Mutational analysis of a minibinder against a Gp36 family phage protein

The target was a phage protein of the Gp36 family from Dysgonomonas sp.

Target sequence: MLVTVEELGKTSLYPELIKKITRDDQEAAELQILAAESLVKSYMSKYDLDAIFGTTESEPTFKGSDVNLIKKVVKIIASYYLVRLSNPNVNIELYRADYEDAIDWLKDLQAGSVNPSLPYRPDDPDTPEDESAGDVWWGSNVKRKQNFD

Starting binder sequence: MKKIKIYLKPKDANLLMIMLQELIYDIKKNYPNDPEGQKIRKLAKKIFYKIADALNKSYGDGVDVEFTEEELAVIIKAIKSYIEKEKNQ

Folding the sequences together gives this model.
Amino acid sequence: MLVTVEELGKTSLYPELIKKITRDDQEAAELQILAAESLVKSYMSKYDLDAIFGTTESEPTFKGSDVNLIKKVVKIIASYYLVRLSNPNVNIELYRADYEDAIDWLKDLQAGSVNPSLPYRPDDPDTPEDESAGDVWWGSNVKRKQNFD
Amino acid sequence: MKKIKIYLKPKDANLLMIMLQELIYDIKKNYPNDPEGQKIRKLAKKIFYKIADALNKSYGDGVDVEFTEEELAVIIKAIKSYIEKEKNQ
Repeated sequence: MLVTVEELGKTSLYPELIKKITRDDQEAAELQILAAESLVKSYMSKYDLDAIFGTTESEPTFKGSDVNLIKKVVKIIASYYLVRLSNPNVNIELYRADYEDAIDWLKDLQAGSVNPSLPYRPDDPDTPEDESAGDVWWGSNVKRKQNFD
Repeated sequence: MKKIKIYLKPKDANLLMIMLQELIYDIKKNYPNDPEGQKIRKLAKKIFYKIADALNKSYGDGVDVEFTEEELAVIIKAIKSYIEKEKNQ
């Protein structure tokens, strides 16, 4: 697991409510984190999930700072799941809005519109666009237009 | 005991995990001392981890998961409970 129950309970986004829920039912918090991580992984198939999230036998091995973007997204999603479970007397629309923003960011990640420095899965067929064989012009973009003429 | 293999798209597998965790929580909160409820909760948790493990190995592909008749009955209960909650929102 990339995100721990302790880490979720200390999130600055939803400090008192989430801290109370995670303290009162650690199993519920663990299950929401696992569900949130599973959802996040479904948008990240081109990445090395074992290095980022770990396995049952090993801790996460990737230590780059951009993993903190993934942690934040997991925490937002897990927090929404926890609030929904508890049915608290709070404005759930705020949590839902954050959840929807997190999903939108994951769609952008999947589409390649955002490119955090995360390890790619070995033999991933997705190649960076600037390494494409389709760009056969040698030189700058300005020189490329001049050469055509 | 017969096992039924079911193919799940990743989105369906994720949705099942959400429905199962909600059932687990509801049983723990509403029926903490009911032995039949606790049996269902433990089985729901087993199913949850089985789906999670399958998804972890698939790297975004769909998954084949085997369920017993008893496990399928728990899945149906989780779906019904989830649908009832959505009607009250």

All structures and effects on binding described here were computed predictions, not laboratory measurements.

Trial 1 combined M17R and E22Q in binder helix 1 with F48W in helix 2. M17 had touched target S38, E22 had salt-bridged target R84 and touched L85, and F48 had rested on target L31, L34 and A35. The predicted effect on binding was strongly unfavorable, and the starting design remained the baseline. No reliable complex emerged, so crowding by the larger side chains and loss of the salt bridge were only possible explanations.

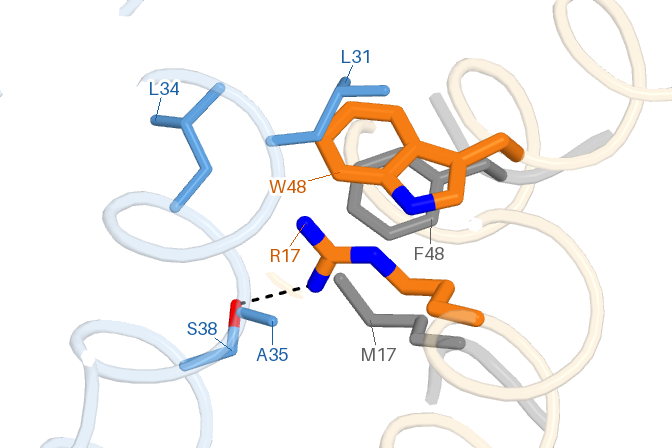
F48W and M17R near target L31, L34, A35 and S38, with old side chains gray, new ones orange and target residues blue. Dashes in these pictures mark polar contacts in a single prediction; the text goes by what most predictions agree on, which may be fewer bonds.

Trial 2 made I18L in helix 1, where isoleucine lay against target Y81. The mutation gave a far better predicted binder and became the baseline. L18 still touched Y81, while binder N14 gained a hydrogen bond to target S42 and binder Y82 lost one to target R84. Leucine branches farther from the backbone, which may have let the helix seat better.

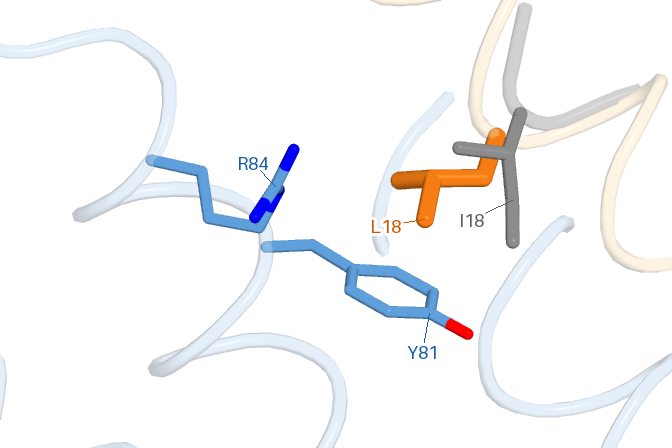
I18L beside target Y81 and R84.

Trial 3 tested Y49M in helix 2, where tyrosine covered target L31 and L34. The computed verdict was impaired binding, and the mutation was dropped. Methionine reached only L34, although that difference alone did not establish the cause.

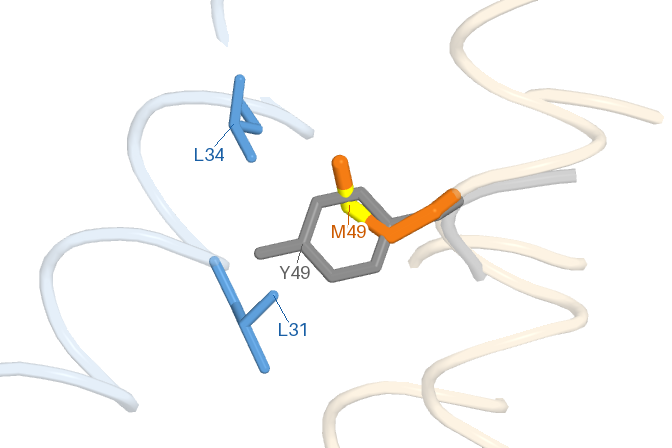
Y49M beside target L31 and L34.

Trial 4 paired F48Y and L55E in helix 2. F48 had contacted target L31, L34 and A35, and L55 had grazed target S38. The modelled effect was strongly unfavorable, and neither was kept. The binder could not be placed reliably; polar groups may have been poorly tolerated at these formerly nonpolar positions.

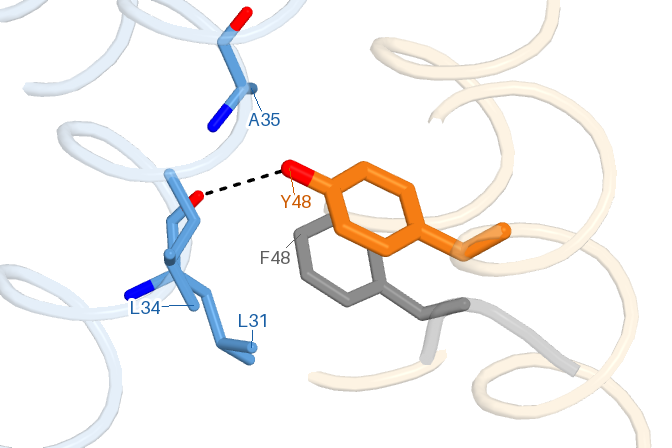
F48Y beside target L31, L34 and A35.

Trial 5 combined K2L, at a loop position without stable target contact, with L18I and I24V in helix 1, where the old residues touched target Y81 and L31, respectively. Relative to the baseline, this was a far poorer predicted binder and was discarded. V24 only grazed target E27 and L31, and binder N14 lost its bond to target S42. Reversing trial 2 probably contributed.

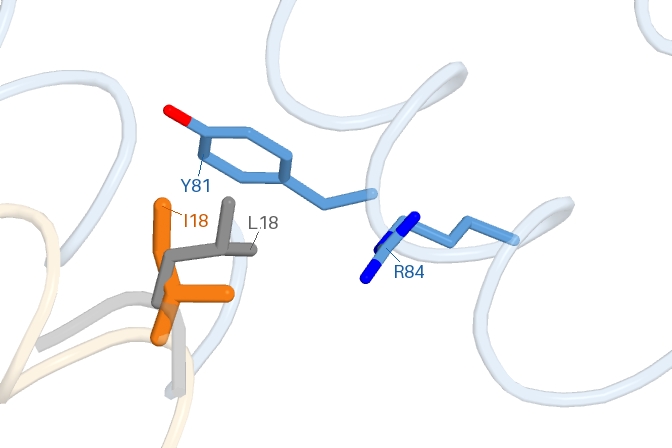
L18I beside target Y81 and R84.

Trial 6 made Y59L in a loop and E86Q in helix 3. Y59 had touched target L49, and E86 had salt-bridged target R84. Binding was predicted to suffer, and the baseline stood. L59 lay against target R121, while neutral Q86 scarcely reached R84. Either change could have been responsible.

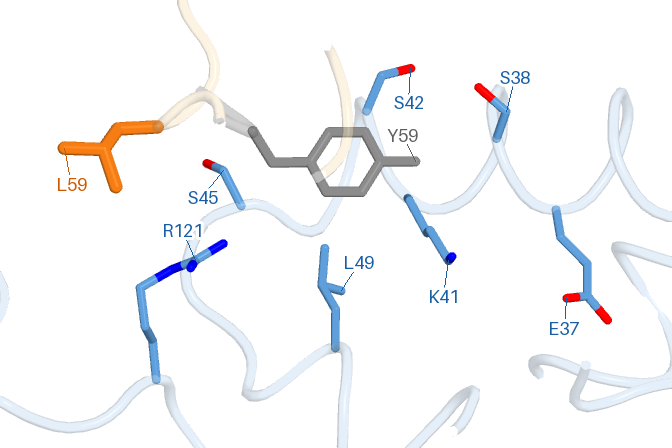
Y59L near target K41, S45, L49 and R121.

Trial 7 tested N14L in helix 1, where asparagine hydrogen-bonded to target S38, S42 and the backbone of L39. The computed effect was strongly unfavorable, and the variant was set aside. Leucine rested on S38 and L39 without those bonds. Their loss may have mattered in this particular baseline, where neighboring binder M17 offered S38 only packing.

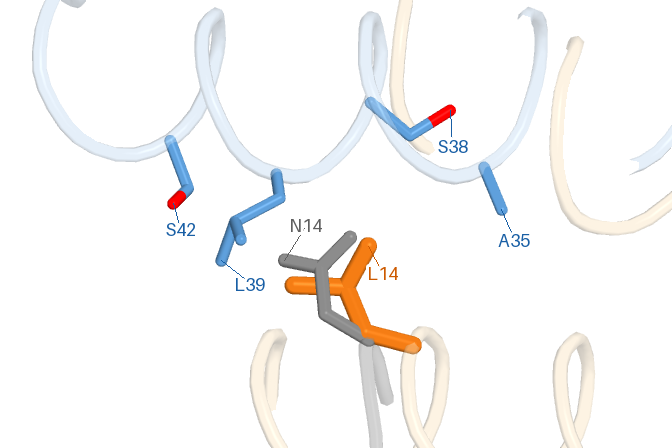
N14L beside target A35, S38, L39 and S42.

Trial 8 combined M17E and Q21S in helix 1 with A52V in helix 2. M17 had touched target S38, Q21 had packed against and hydrogen-bonded to target Q32, and A52 had no stable target contact. The result was a better predicted binder and became the baseline. E17 hydrogen-bonded to S38, S21 kept the Q32 bond, and V52 remained without a steady partner. Added polar bonding or reduced bulk may have helped, but no mutation was isolated.

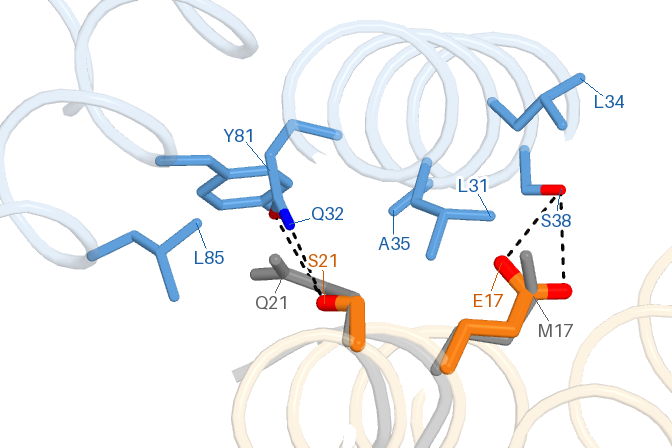
Q21S and M17E near target L31, Q32, A35 and S38.

Trial 9 introduced L18F, R41K and Y59E. L18 had touched target Y81, R41 in helix 2 had grazed target E27, and Y59 had lain against target L49, D50 and R121. The modelled verdict was severe impairment, and none was retained. E59 salt-bridged R121, but F18 shifted onto target R84, binder E22 lost its bridge to R84, and binder N14 lost its bond to target S42. The ring may have displaced helix 1.

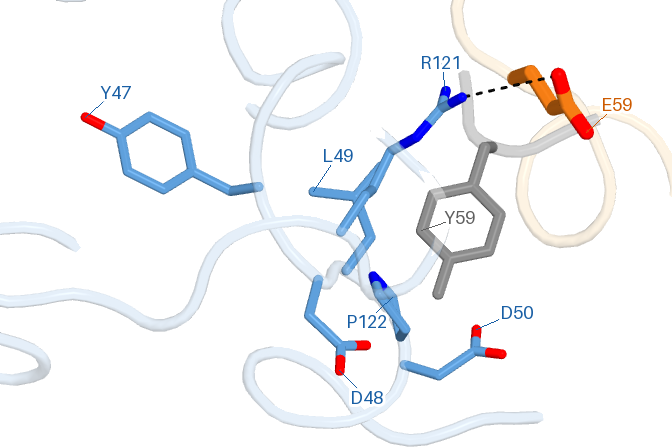
Y59E near target D48, L49, D50 and R121.

Trial 10 made R41E, F48L and L55M in helix 2. F48 had contacted target L31 and L34, while R41 and L55 had brushed target E27 and S38, respectively. The predicted effect was essentially null, and the baseline stood. L48 kept the L31 contact, binder V52 reached L34, and E41 sat near the like-charged E27. A smaller hydrophobic residue at position 48 apparently sufficed in this combination.

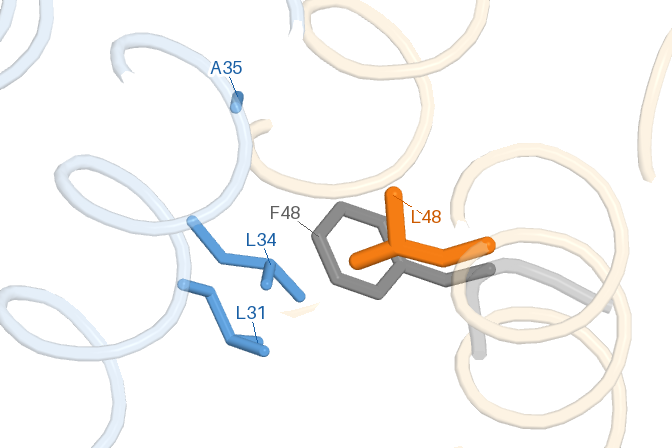
F48L beside target L31, L34 and A35.

Trial 11 tested K45Y in helix 2, where lysine salt-bridged target E27. The variant was a roughly equivalent predicted binder and was not adopted. Tyrosine hydrogen-bonded to E27 and lay against target E27 and L31, plausibly offsetting the lost charge pair.

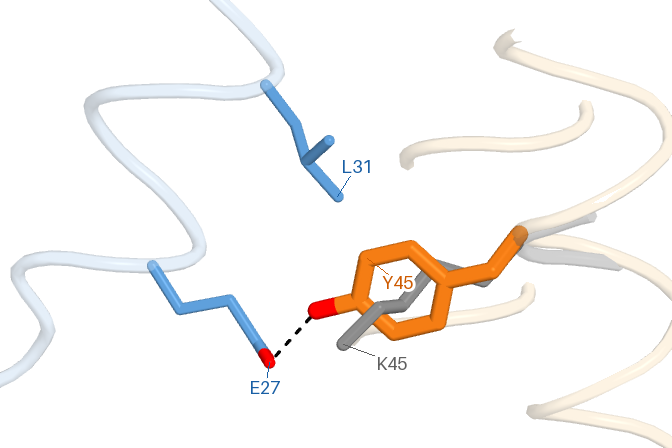
K45Y beside target E27 and L31.

Trial 12 combined E17H, Y25K and E86Y. E17 had bonded to target S38, Y25 in helix 1 had covered target A28 and L85, and E86 had salt-bridged target R84. Predicted binding fell sharply, and the set was rejected. H17 moved to target A35, K25 bonded to the L85 backbone, and Y86 had no steady partner. Binder N14, E22 and I24 also lost contacts, suggesting a disturbance along helix 1.

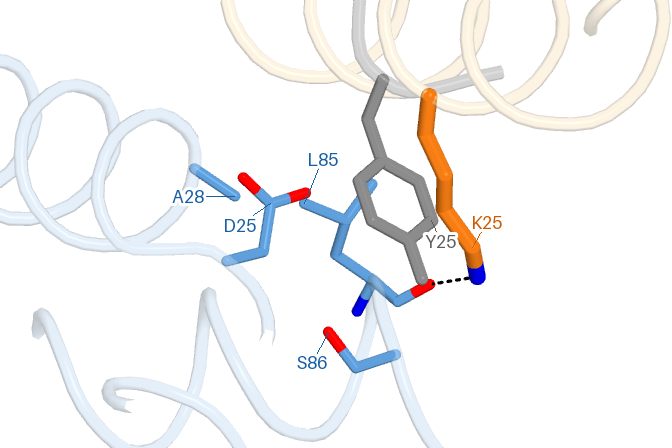
Y25K near target D25, A28, L85 and S86.

Trial 13 introduced L18Y, R41N and, in helix 3, Y82E. L18 had touched target Y81, R41 had grazed target E27, and Y82 had rested on target R84. The computed effect was strongly unfavorable, and the baseline stood. Y18 contacted Y81 and R84, and E82 salt-bridged R84, but binder E22 and E86 lost their bridges to it. As in trial 9, the bond to target S42 disappeared, again suggesting that a ring fitted position 18 poorly.

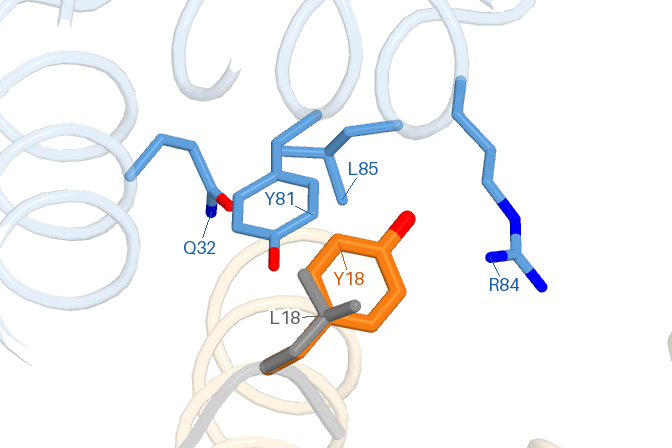
L18Y near target Q32, Y81, R84 and L85.

Trial 14 made M1S at the binder's N terminus, which had no stable target contact. The variant was predicted to bind about as well as the baseline and was not kept. Serine likewise stayed out of the interface, which probably explained the result.

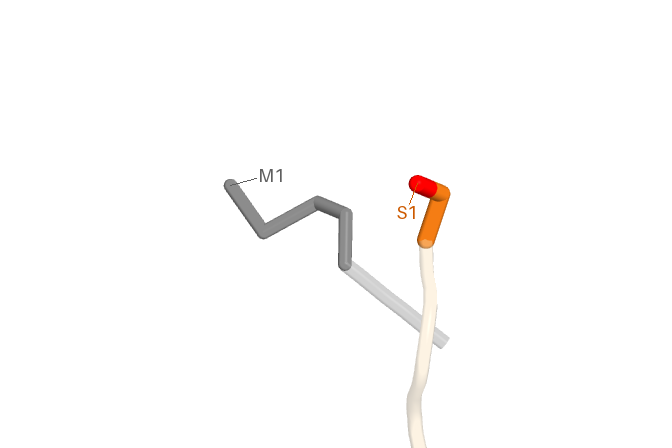
M1S, with no target residue close enough to be drawn.

Trial 15 tested S21Y, where serine hydrogen-bonded to target Q32. The modelled verdict was severe impairment, and serine was retained. No dependable complex was obtained. Since glutamine and serine had both been accommodated, the rigid ring was probably too bulky.

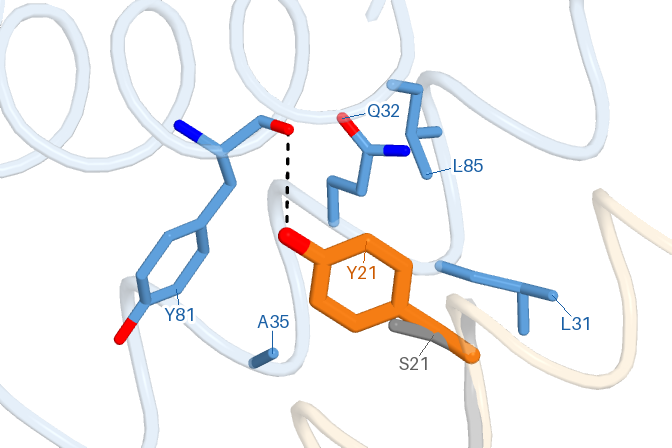
S21Y near target L31, Q32, A35, Y81 and L85.

Trial 16 paired Y49R and Y59R. Y49 had covered target L31 and L34, and Y59 had touched target L49, D50 and R121. The predicted effect was about neutral, leaving the baseline unchanged. R49 only brushed L34, while R59 lay against the like-charged R121 and salt-bridged target D123. That bridge may have compensated for lost packing, though the contacts did not clearly explain the contrast with Y49M.

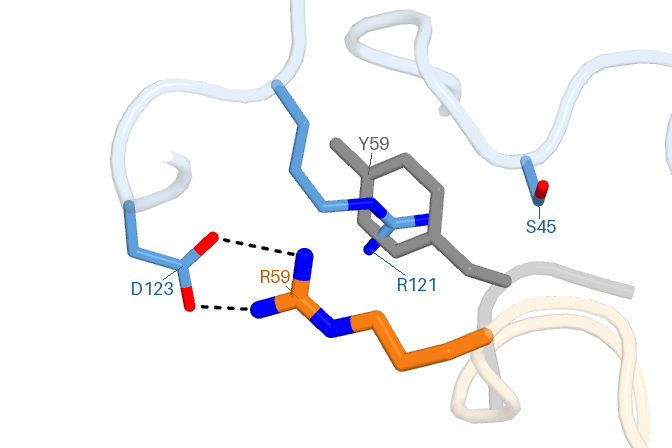
Y59R near target S45, R121 and D123, with the old binder laid onto the new pose.

Trial 17 made N14F and Y25L. N14 had touched target L39 and bonded to S42, and Y25 had covered target A28 and L85. The result was a comparable predicted binder and was not carried forward. F14 spread over target A35, S38, L39 and Y81, and L25 added target L31 to the tyrosine's partners. Broader packing may have replaced the hydrogen bond.

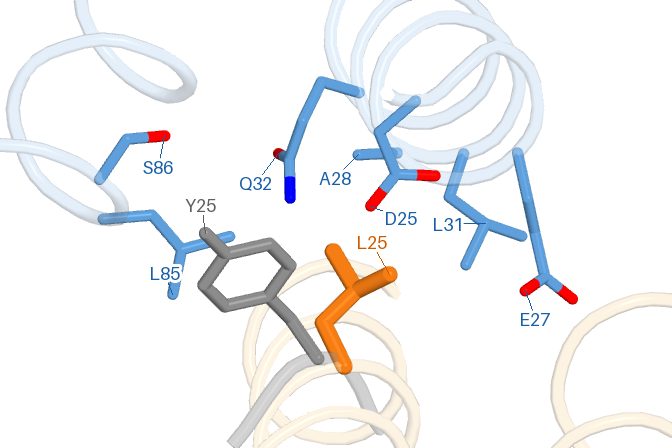
Y25L near target A28, L31, L85 and S86.

Trial 18 paired F48N and Y59D. F48 had contacted target L31 and L34, and Y59 had contacted target L49, D50 and R121. Computed binding was greatly impaired, and both were dropped. The binder found no reliable position. Asparagine plausibly suited the leucine patch poorly, and aspartate may have been repelled by target D48 and D50.

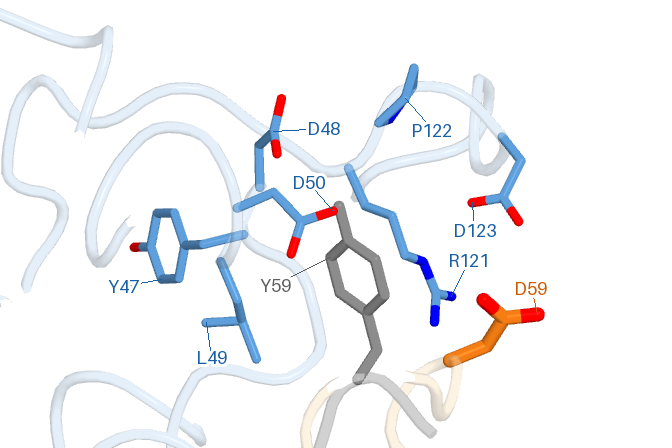
Y59D near target D48, L49, D50, R121 and D123.

Trial 19 combined N14L with N56S in helix 2. N14 had touched target L39 and bonded to S42, and N56 had hydrogen-bonded to target K41. The predicted effect was favorable, and the pair entered the baseline. L14 rested on target S38 and L39, and S56 grazed target K41 and L49. Binder S21 and Y59 gained packing against target L31 and S45, respectively, while binder Y82 and E86 lost contact with target R84. Leucine had the same partners as in trial 7, so its own contacts did not explain the reversal. E17 may by then have satisfied S38, or N56S may have allowed a better fit.

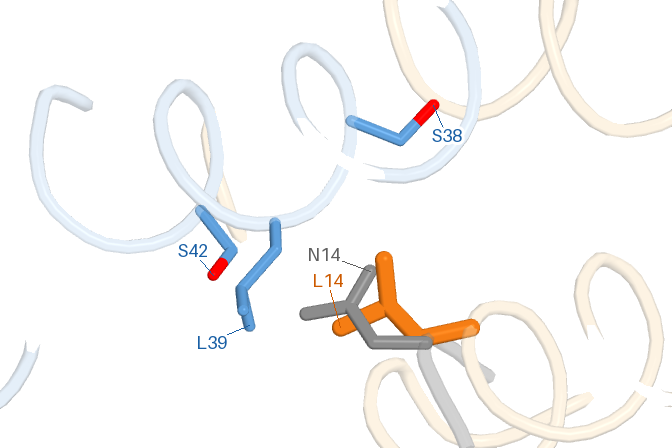
N14L beside target S38, L39 and S42.

The best design came from trial 19 and carried N14L, M17E, I18L, Q21S, A52V and N56S. It was predicted to bind far better than the starting design, with a confidently modelled interface.

Final binder sequence: MKKIKIYLKPKDALLLELMLSELIYDIKKNYPNDPEGQKIRKLAKKIFYKIVDALSKSYGDGVDVEFTEEELAVIIKAIKSYIEKEKNQ

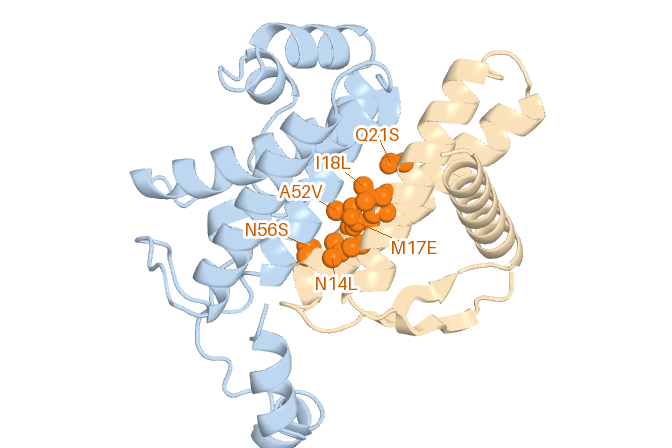
The final complex, with the target pale blue, the binder pale orange and side chains that differ from the start shown as orange spheres.

Overall, the predictions favored an interface carried by binder helices 1 and 2. The clearest preference was leucine at position 18 against target Y81. Hydrophobic I24, F48, Y49 and V52 covered the patch formed by target L31 and L34, and Y25 covered target A28 and L85; leucine was tolerated at 25 and 48 in combinations. Glutamate at 17 and serine at 21, adopted together, supplied hydrogen bonds to target S38 and Q32. Position 14 depended on context, with leucine favored only alongside other mutations. At the edges, binder K28, R41 and K45 paired with acidic target E27, K28 also reached target D25, and loop residue Y59 lay against target S45, L49 and R121.

The predictions disfavored isoleucine at binder position 18, tyrosine at 21 and methionine at 49. With less certainty, because other mutations accompanied them, they also argued against aromatic rings at 18, tryptophan or polar side chains at 48, arginine or histidine at 17, and acidic residues at 59.